Fitting a minibinder to an HTH cro/C1-type domain

An exposed protein surface poses two chemical problems at once. Its oily side chains need to be covered, and any polar groups stripped of water along the way need new partners. The site on this target, an HTH cro/C1-type domain-containing protein, mixed both kinds of chemistry across helices and loops.

The target sequence was: MKQVNHVKKYRGARGLSQLELAKRIGVTRQTINLIENDKYNPSLNLCINIAKTLNVTLDDLFLEGD

The starting binder, 89 residues long, was: SNYIAKLDSSMSQEEAEKKIEEAINKFIKENGKIDLDKPTMQVEEDEKTGLPRLVLDLTDENGDSLTIDAVLSKKQLKKIMRLVIKLLQ

In silico complex, binder last:
Amino acid sequence: MKQVNHVKKYRGARGLSQLELAKRIGVTRQTINLIENDKYNPSLNLCINIAKTLNVTLDDLFLEGD
Amino acid sequence: SNYIAKLDSSMSQEEAEKKIEEAINKFIKENGKIDLDKPTMQVEEDEKTGLPRLVLDLTDENGDSLTIDAVLSKKQLKKIMRLVIKLLQ
């Protein structure tokens, strides 16, 4: 089942590379890349940390704004 | 034990929030504080309705689980996700 998320959008808005985000979160760049391409199901804690680092809410990451 | 809380768009916002709060609070009361490194969260499109579907699988330290399976409007689900995070923190 493919996960939908907006991590790439918000990371780009903050001007962070995948590597820079990965370092801030404490994961590998490969993990960030897999998450952005919907190929990795992150733990809830990881999702929360990504949201905090990008200064957005969890619902911002997973629900599309129109 | 494996619990499932299902929500759908026929519920009012108040009904959906109450069901989530009751399910999470009961799970925590019976099983202790949730280790946030184990639960997973997925959002996908529900094929039947076209609405977003949240699947949140919570697992406690004893291996008991609560699954939240919600097919709700985007507006409803935003509020539910915020409530869930508040309750789990």

Every structure and every change in binding described here was computed, not measured. Each mutant was compared with the parent sequence, meaning the best design up to that point. All mutations were in the binder, and target residues are marked as such.

The first mutant had valine in place of Asp37 and isoleucine in place of Glu44. Asp37, in a loop, had hydrogen-bonded to target Asn45, while Glu44, on the second strand, had only grazed target Lys2. Carrying both mutations, the binder was predicted to bind worse, and they were dropped. No reliable pose emerged, so contacts could not explain the result.

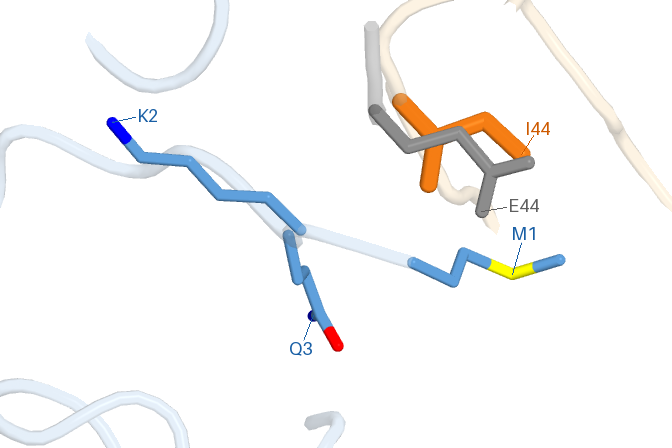
Isoleucine (orange) in place of binder Glu44 (gray), with target Met1, Lys2 and Gln3 in blue. Only one of the repeated predictions is pictured each time, with dashes for its possible hydrogen bonds; the text goes by what most predictions agree on, which may be fewer bonds.

Consider next arginine in place of Gln42 and leucine in place of Ile85. Gln42, on the second strand, had rested against target Asn41, and Ile85, on the second helix, against target Leu44, Ile48 and Leu58. The pair improved predicted binding, and this mutant became the parent sequence. Arg42 reached target Gln3, while Leu85 kept target Ile48 and Leu58. Binder Thr40 and Met41 gained hydrogen bonds to target Asn41 and Pro42, respectively, although binder Lys74 lost one to target Glu64. The strand may have settled more closely against the target, but neither mutation could be credited alone.

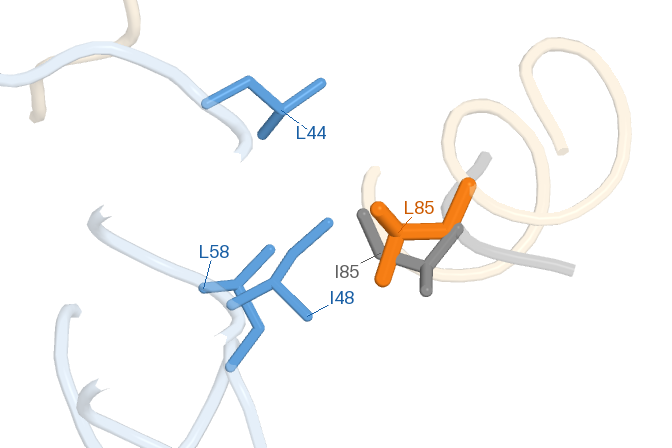
Leucine in place of binder Ile85, with target Leu44, Ile48 and Leu58.

Valine in place of Pro39 came with isoleucine in place of Leu58. Pro39, on the second strand, had shared a backbone hydrogen bond with target Leu44; the binder's Leu58, on the third, had no lasting target contact. The mutations seemed to help modelled binding, and both were kept. Val39 preserved the bond and also packed against target Leu44, though binder Thr40 lost its contacts with target Asn41 and Pro42. Replacing proline's constraining ring may have suited the strand, but an internal effect of Ile58 was also possible.

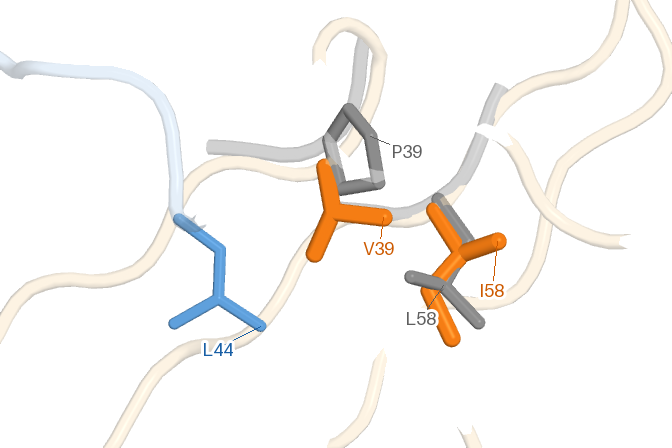
Valine and isoleucine in place of binder Pro39 and Leu58, with target Leu44.

Isoleucine was then put in place of Met41, a second-strand residue that had touched target Leu44, Leu58 and Phe62. This mutant was expected to bind more tightly than the parent sequence, and replaced it. Ile41 exchanged target Leu58 for Cys47 and made the backbone hydrogen bond to target Pro42 that had come and gone with methionine. Isoleucine branches close to the backbone and favors extended strands, so it probably steadied this pairing while covering the hydrophobic patch.

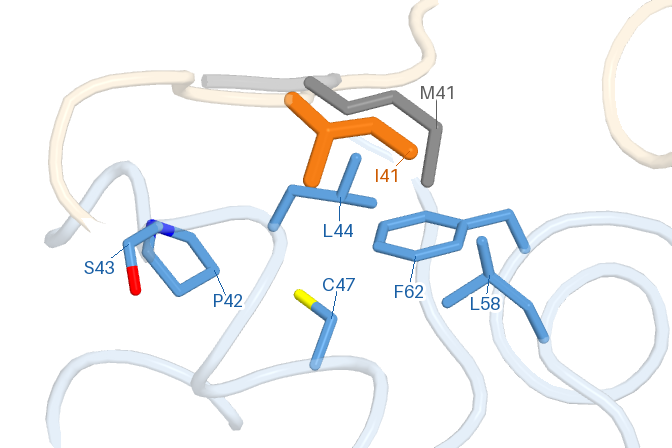
Isoleucine in place of binder Met41, with target Pro42, Leu44, Cys47, Leu58 and Phe62.

Methionine in place of Pro52 altered a third-strand contact with target Leu63. Against the parent sequence, the predicted advantage went to the mutant, which was carried forward. Met52 still touched target Leu63, and binder Asp46 and Arg53 now met target Met1, while binder Lys78 left target Asp59. A more flexible residue may have let the sheet adjust toward the target's N-terminus.

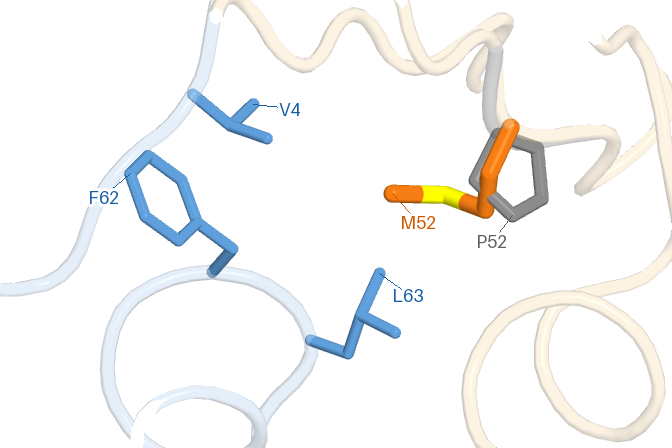
Methionine in place of binder Pro52, with target Val4, Phe62 and Leu63.

Another mutant had glutamate in place of Asp37 and glutamine in place of Arg42. The aspartate had hydrogen-bonded to target Asn45, and the arginine had lain against target Gln3 and Asn41. With these mutations, the binder was predicted to bind worse, and neither was kept. Yet Glu37 added a hydrogen bond to target Ser43, and Gln42 made one to target Asn41. The contacts did not explain the loss, though surface hydrogen bonds often gain little because they replace bonds to water.

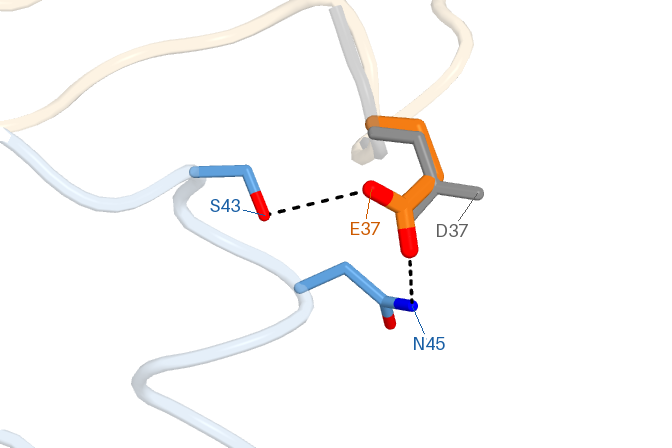
Glutamate in place of binder Asp37, with target Ser43 and Asn45.

Take arginine in place of Val39 together with serine in place of Val43. These second-strand valines had made backbone hydrogen bonds to target Leu44 and Val4, respectively, and packed against them, with Val43 also touching target Phe62. The pair made predicted binding far worse and was discarded. There was no trustworthy pose to inspect, but putting polar side chains against oily ones was a plausible cause.

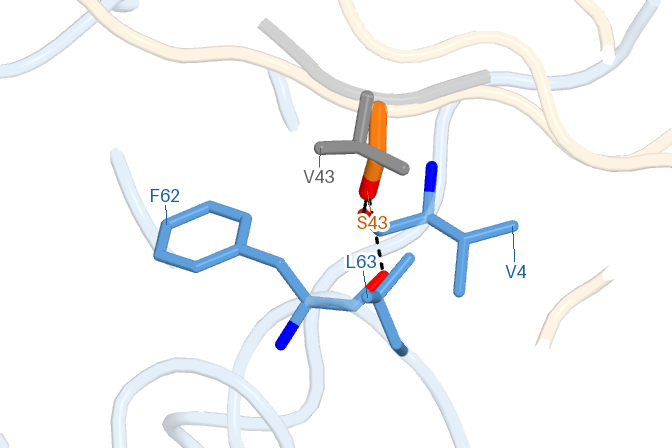
Serine in place of binder Val43, with target Val4, Phe62 and Leu63.

Isoleucine in place of Val43 was paired with histidine in place of Glu44. Val43 had contacted target Val4 and Phe62, and Glu44 by now lay along target Met1, Lys2 and Gln3. The combination appeared to hurt computed binding badly, and the parent sequence stood. Ile43 kept its backbone bond to target Val4 but no longer packed against it, while His44 retained the glutamate's partners. Binder Ile41 lost target Cys47, and binder Arg42 lost target Gln3. Extra bulk at either position may have disturbed the strand's fit.

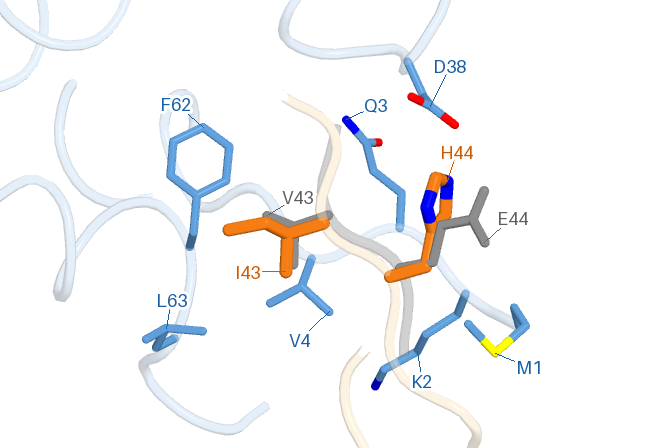
Isoleucine and histidine in place of binder Val43 and Glu44, with target Met1 through Val4, Phe62 and Leu63.

Lysine in place of Arg53 accompanied aspartate in place of Leu85. Arg53, on the third strand, had touched target Met1, and Leu85 had covered target Ile48 and Leu58. This mutant was expected to bind less tightly and was set aside. Lys53 still met target Met1, but Asp85 lost target Ile48. A short, charged side chain on a hydrophobic surface was the likelier culprit, although it was not tested alone.

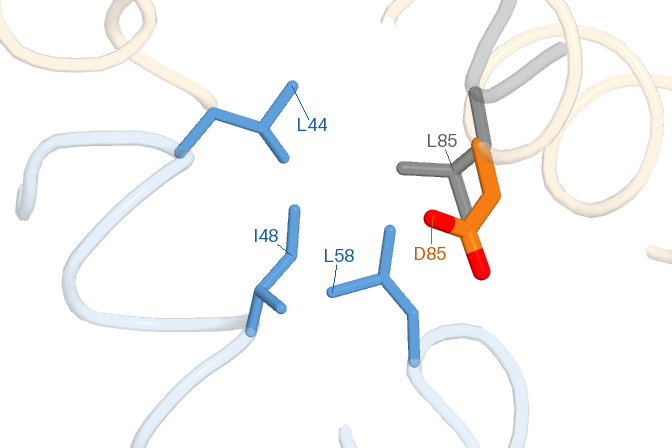
Aspartate in place of binder Leu85, with target Leu44, Ile48 and Leu58.

Asparagine in place of Asp37 removed the charge from the loop residue that hydrogen-bonded to target Asn45. The predicted comparison was a tie, so aspartate stayed. Asn37 kept both the bond and the packing, suggesting that this contact did not require a negative charge.

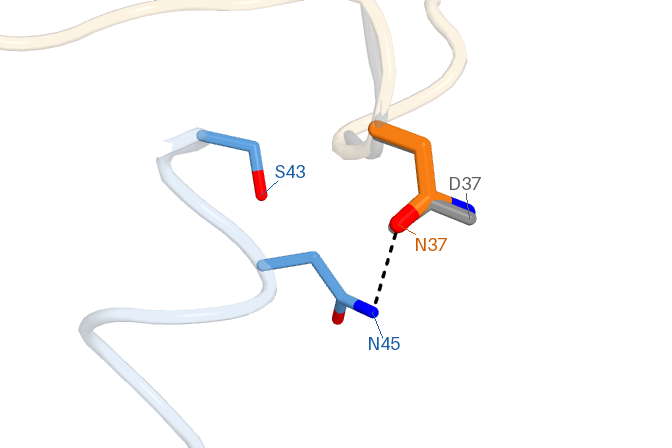
Asparagine in place of binder Asp37, with target Ser43 and Asn45.

Leucine in place of Val39 enlarged a side chain that lay against target Leu44. Carrying it, the binder was predicted to bind much like the parent sequence, which was retained. Leu39 preserved the packing and backbone bond, and binder Ile41 gained packing against target Pro42. The position apparently had room for either aliphatic residue.

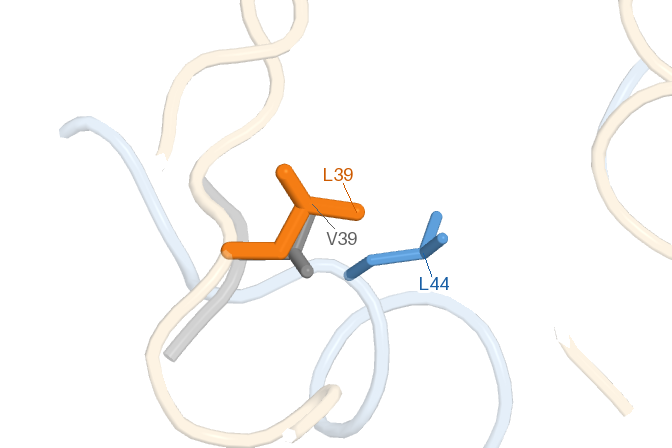
Leucine in place of binder Val39, with target Leu44.

Consider glycine in place of Lys38 with methionine in place of Ile41. Lys38, in the loop, had no consistent target partner, whereas Ile41 had touched target Leu44, Cys47 and Phe62 and bonded to target Pro42. The mutations worsened modelled binding and were dropped. Met41 kept the packing but lacked the backbone bond. This agreed with the earlier preference for isoleucine, though glycine might also have loosened the loop.

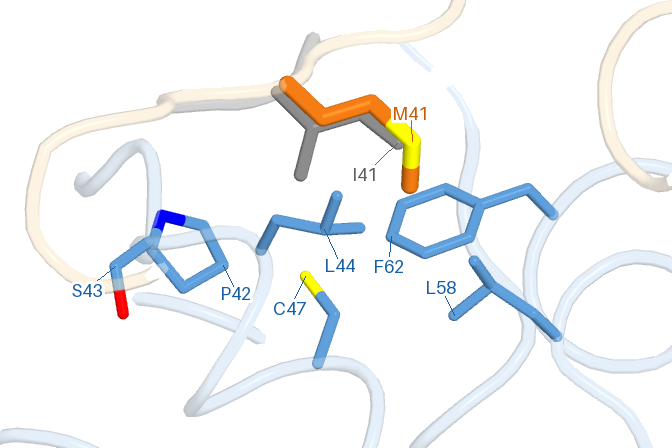
Methionine in place of binder Ile41, with target Pro42, Leu44, Cys47 and Phe62.

Alanine in place of Val43 came with serine in place of Met81. Val43 had packed against target Val4 and Phe62, and Met81, on the second helix, against target Leu58, Phe62 and Leu63. Together they seemed to hurt predicted binding and were not kept. Ala43 held its backbone bond but lost packing with target Val4. Ser81 traded the hydrophobic contacts for a hydrogen bond to target Asp59, which binder Lys78 also touched again. The smaller side chains probably left too much oily surface uncovered.

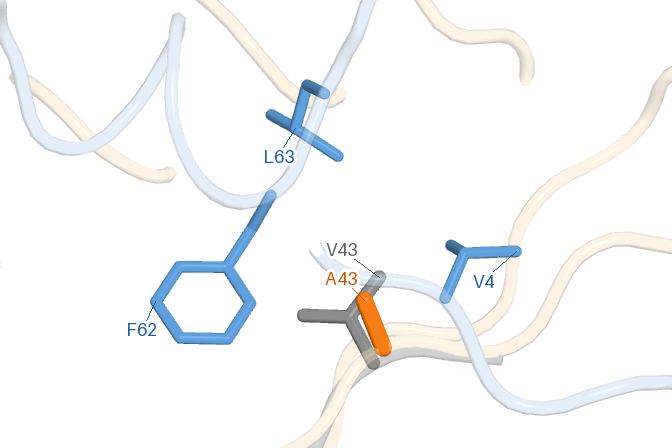
Alanine in place of binder Val43, with target Val4, Phe62 and Leu63.

Valine was put in place of Arg82, a second-helix residue that had formed a salt bridge with target Asp59. The mutant was expected to bind about as well as the parent sequence, so arginine remained. Val82 made no persistent target contact. The bridge evidently contributed little, perhaps because water solvated the separate charges nearly as well.

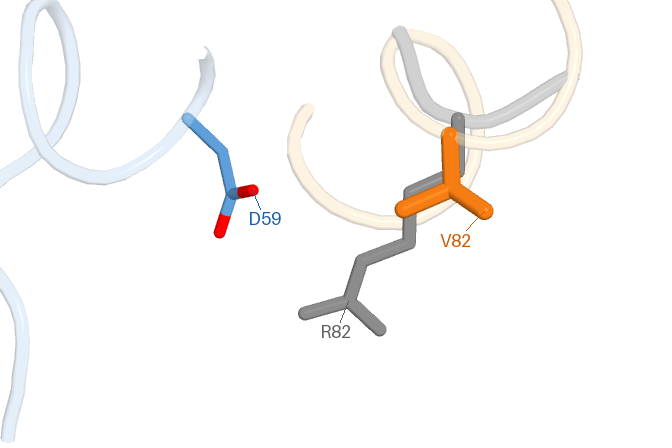
Valine in place of binder Arg82, with target Asp59.

Tryptophan in place of Leu85 brought an aromatic side chain to the contact with target Ile48 and Leu58. The predicted advantage lay with the parent sequence, and leucine stayed. Trp85 touched target Ile48 but lost target Leu58, suggesting that its broad, rigid rings fitted poorly despite being hydrophobic.

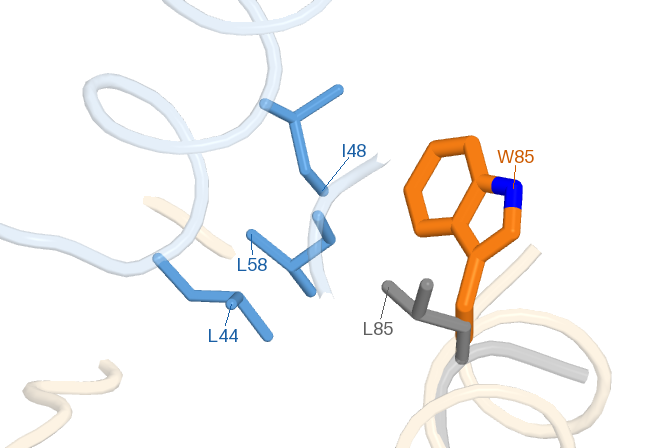
Tryptophan in place of binder Leu85, with target Leu44, Ile48 and Leu58.

Tyrosine in place of Leu77 was combined with tryptophan in place of Met81. Both second-helix residues had touched target Leu63, and Met81 also target Leu58 and Phe62. Carrying the pair, the binder was predicted to bind worse, and neither was adopted. The new residues kept those partners and added hydrogen bonds, Tyr77 to the backbone of target Phe62 and Trp81 to target Asp59. Binder Leu88 also reached target Leu44. However, binder Ile41, Met52 and Leu85 lost target Cys47, Leu63 and Ile48, respectively, and binder Glu45 approached the like-charged target Glu64. The larger rings may have shifted the interface at the expense of existing packing.

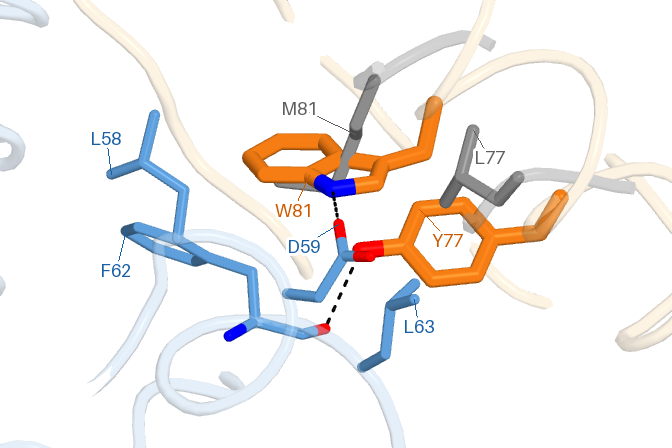
Tyrosine and tryptophan in place of binder Leu77 and Met81, with target Leu58, Asp59, Phe62 and Leu63.

The best design overall carried Val39, Ile41, Arg42, Met52, Ile58 and Leu85. It was predicted to bind far better than the starting binder, with a confidently modelled interface.

Its sequence was: SNYIAKLDSSMSQEEAEKKIEEAINKFIKENGKIDLDKVTIRVEEDEKTGLMRLVLDITDENGDSLTIDAVLSKKQLKKIMRLVLKLLQ

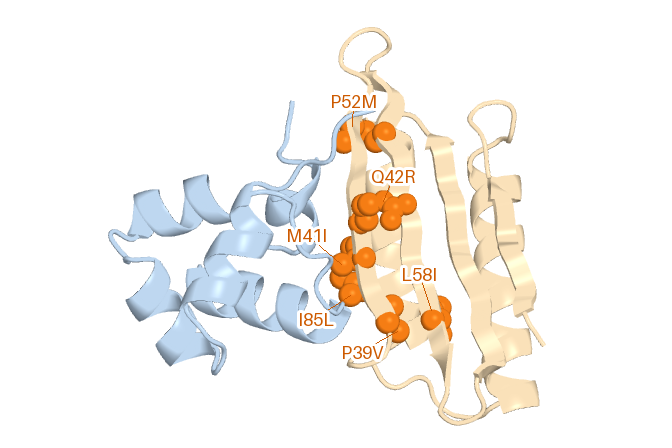
The final complex, with the target pale blue, the binder pale orange and side chains that differ from the start as orange spheres.

The predictions favored a binder whose second strand and preceding loop made backbone hydrogen bonds to target Lys2, Val4, Pro42, Leu44 and Asn45. Along that strand they favored valine or leucine at 39, isoleucine at 41 and valine at 43. Binder Met52, Leu77, Met81 and Leu85 completed the hydrophobic cover over target Ile48, Leu58, Phe62 and Leu63. Single mutations supported Ile41 and Met52 directly, whereas the preferences at 43, 77 and 81, and for arginine at 42, rested on paired mutations.

Charge seemed to matter less at binder position 37, where aspartate or asparagine served, and at 82, where the salt bridge was dispensable. The changes to avoid, by these predictions, were polar or undersized residues on the hydrophobic face, bulky aromatics at the helix contacts, and extra side-chain hydrogen bonds gained at the cost of close packing.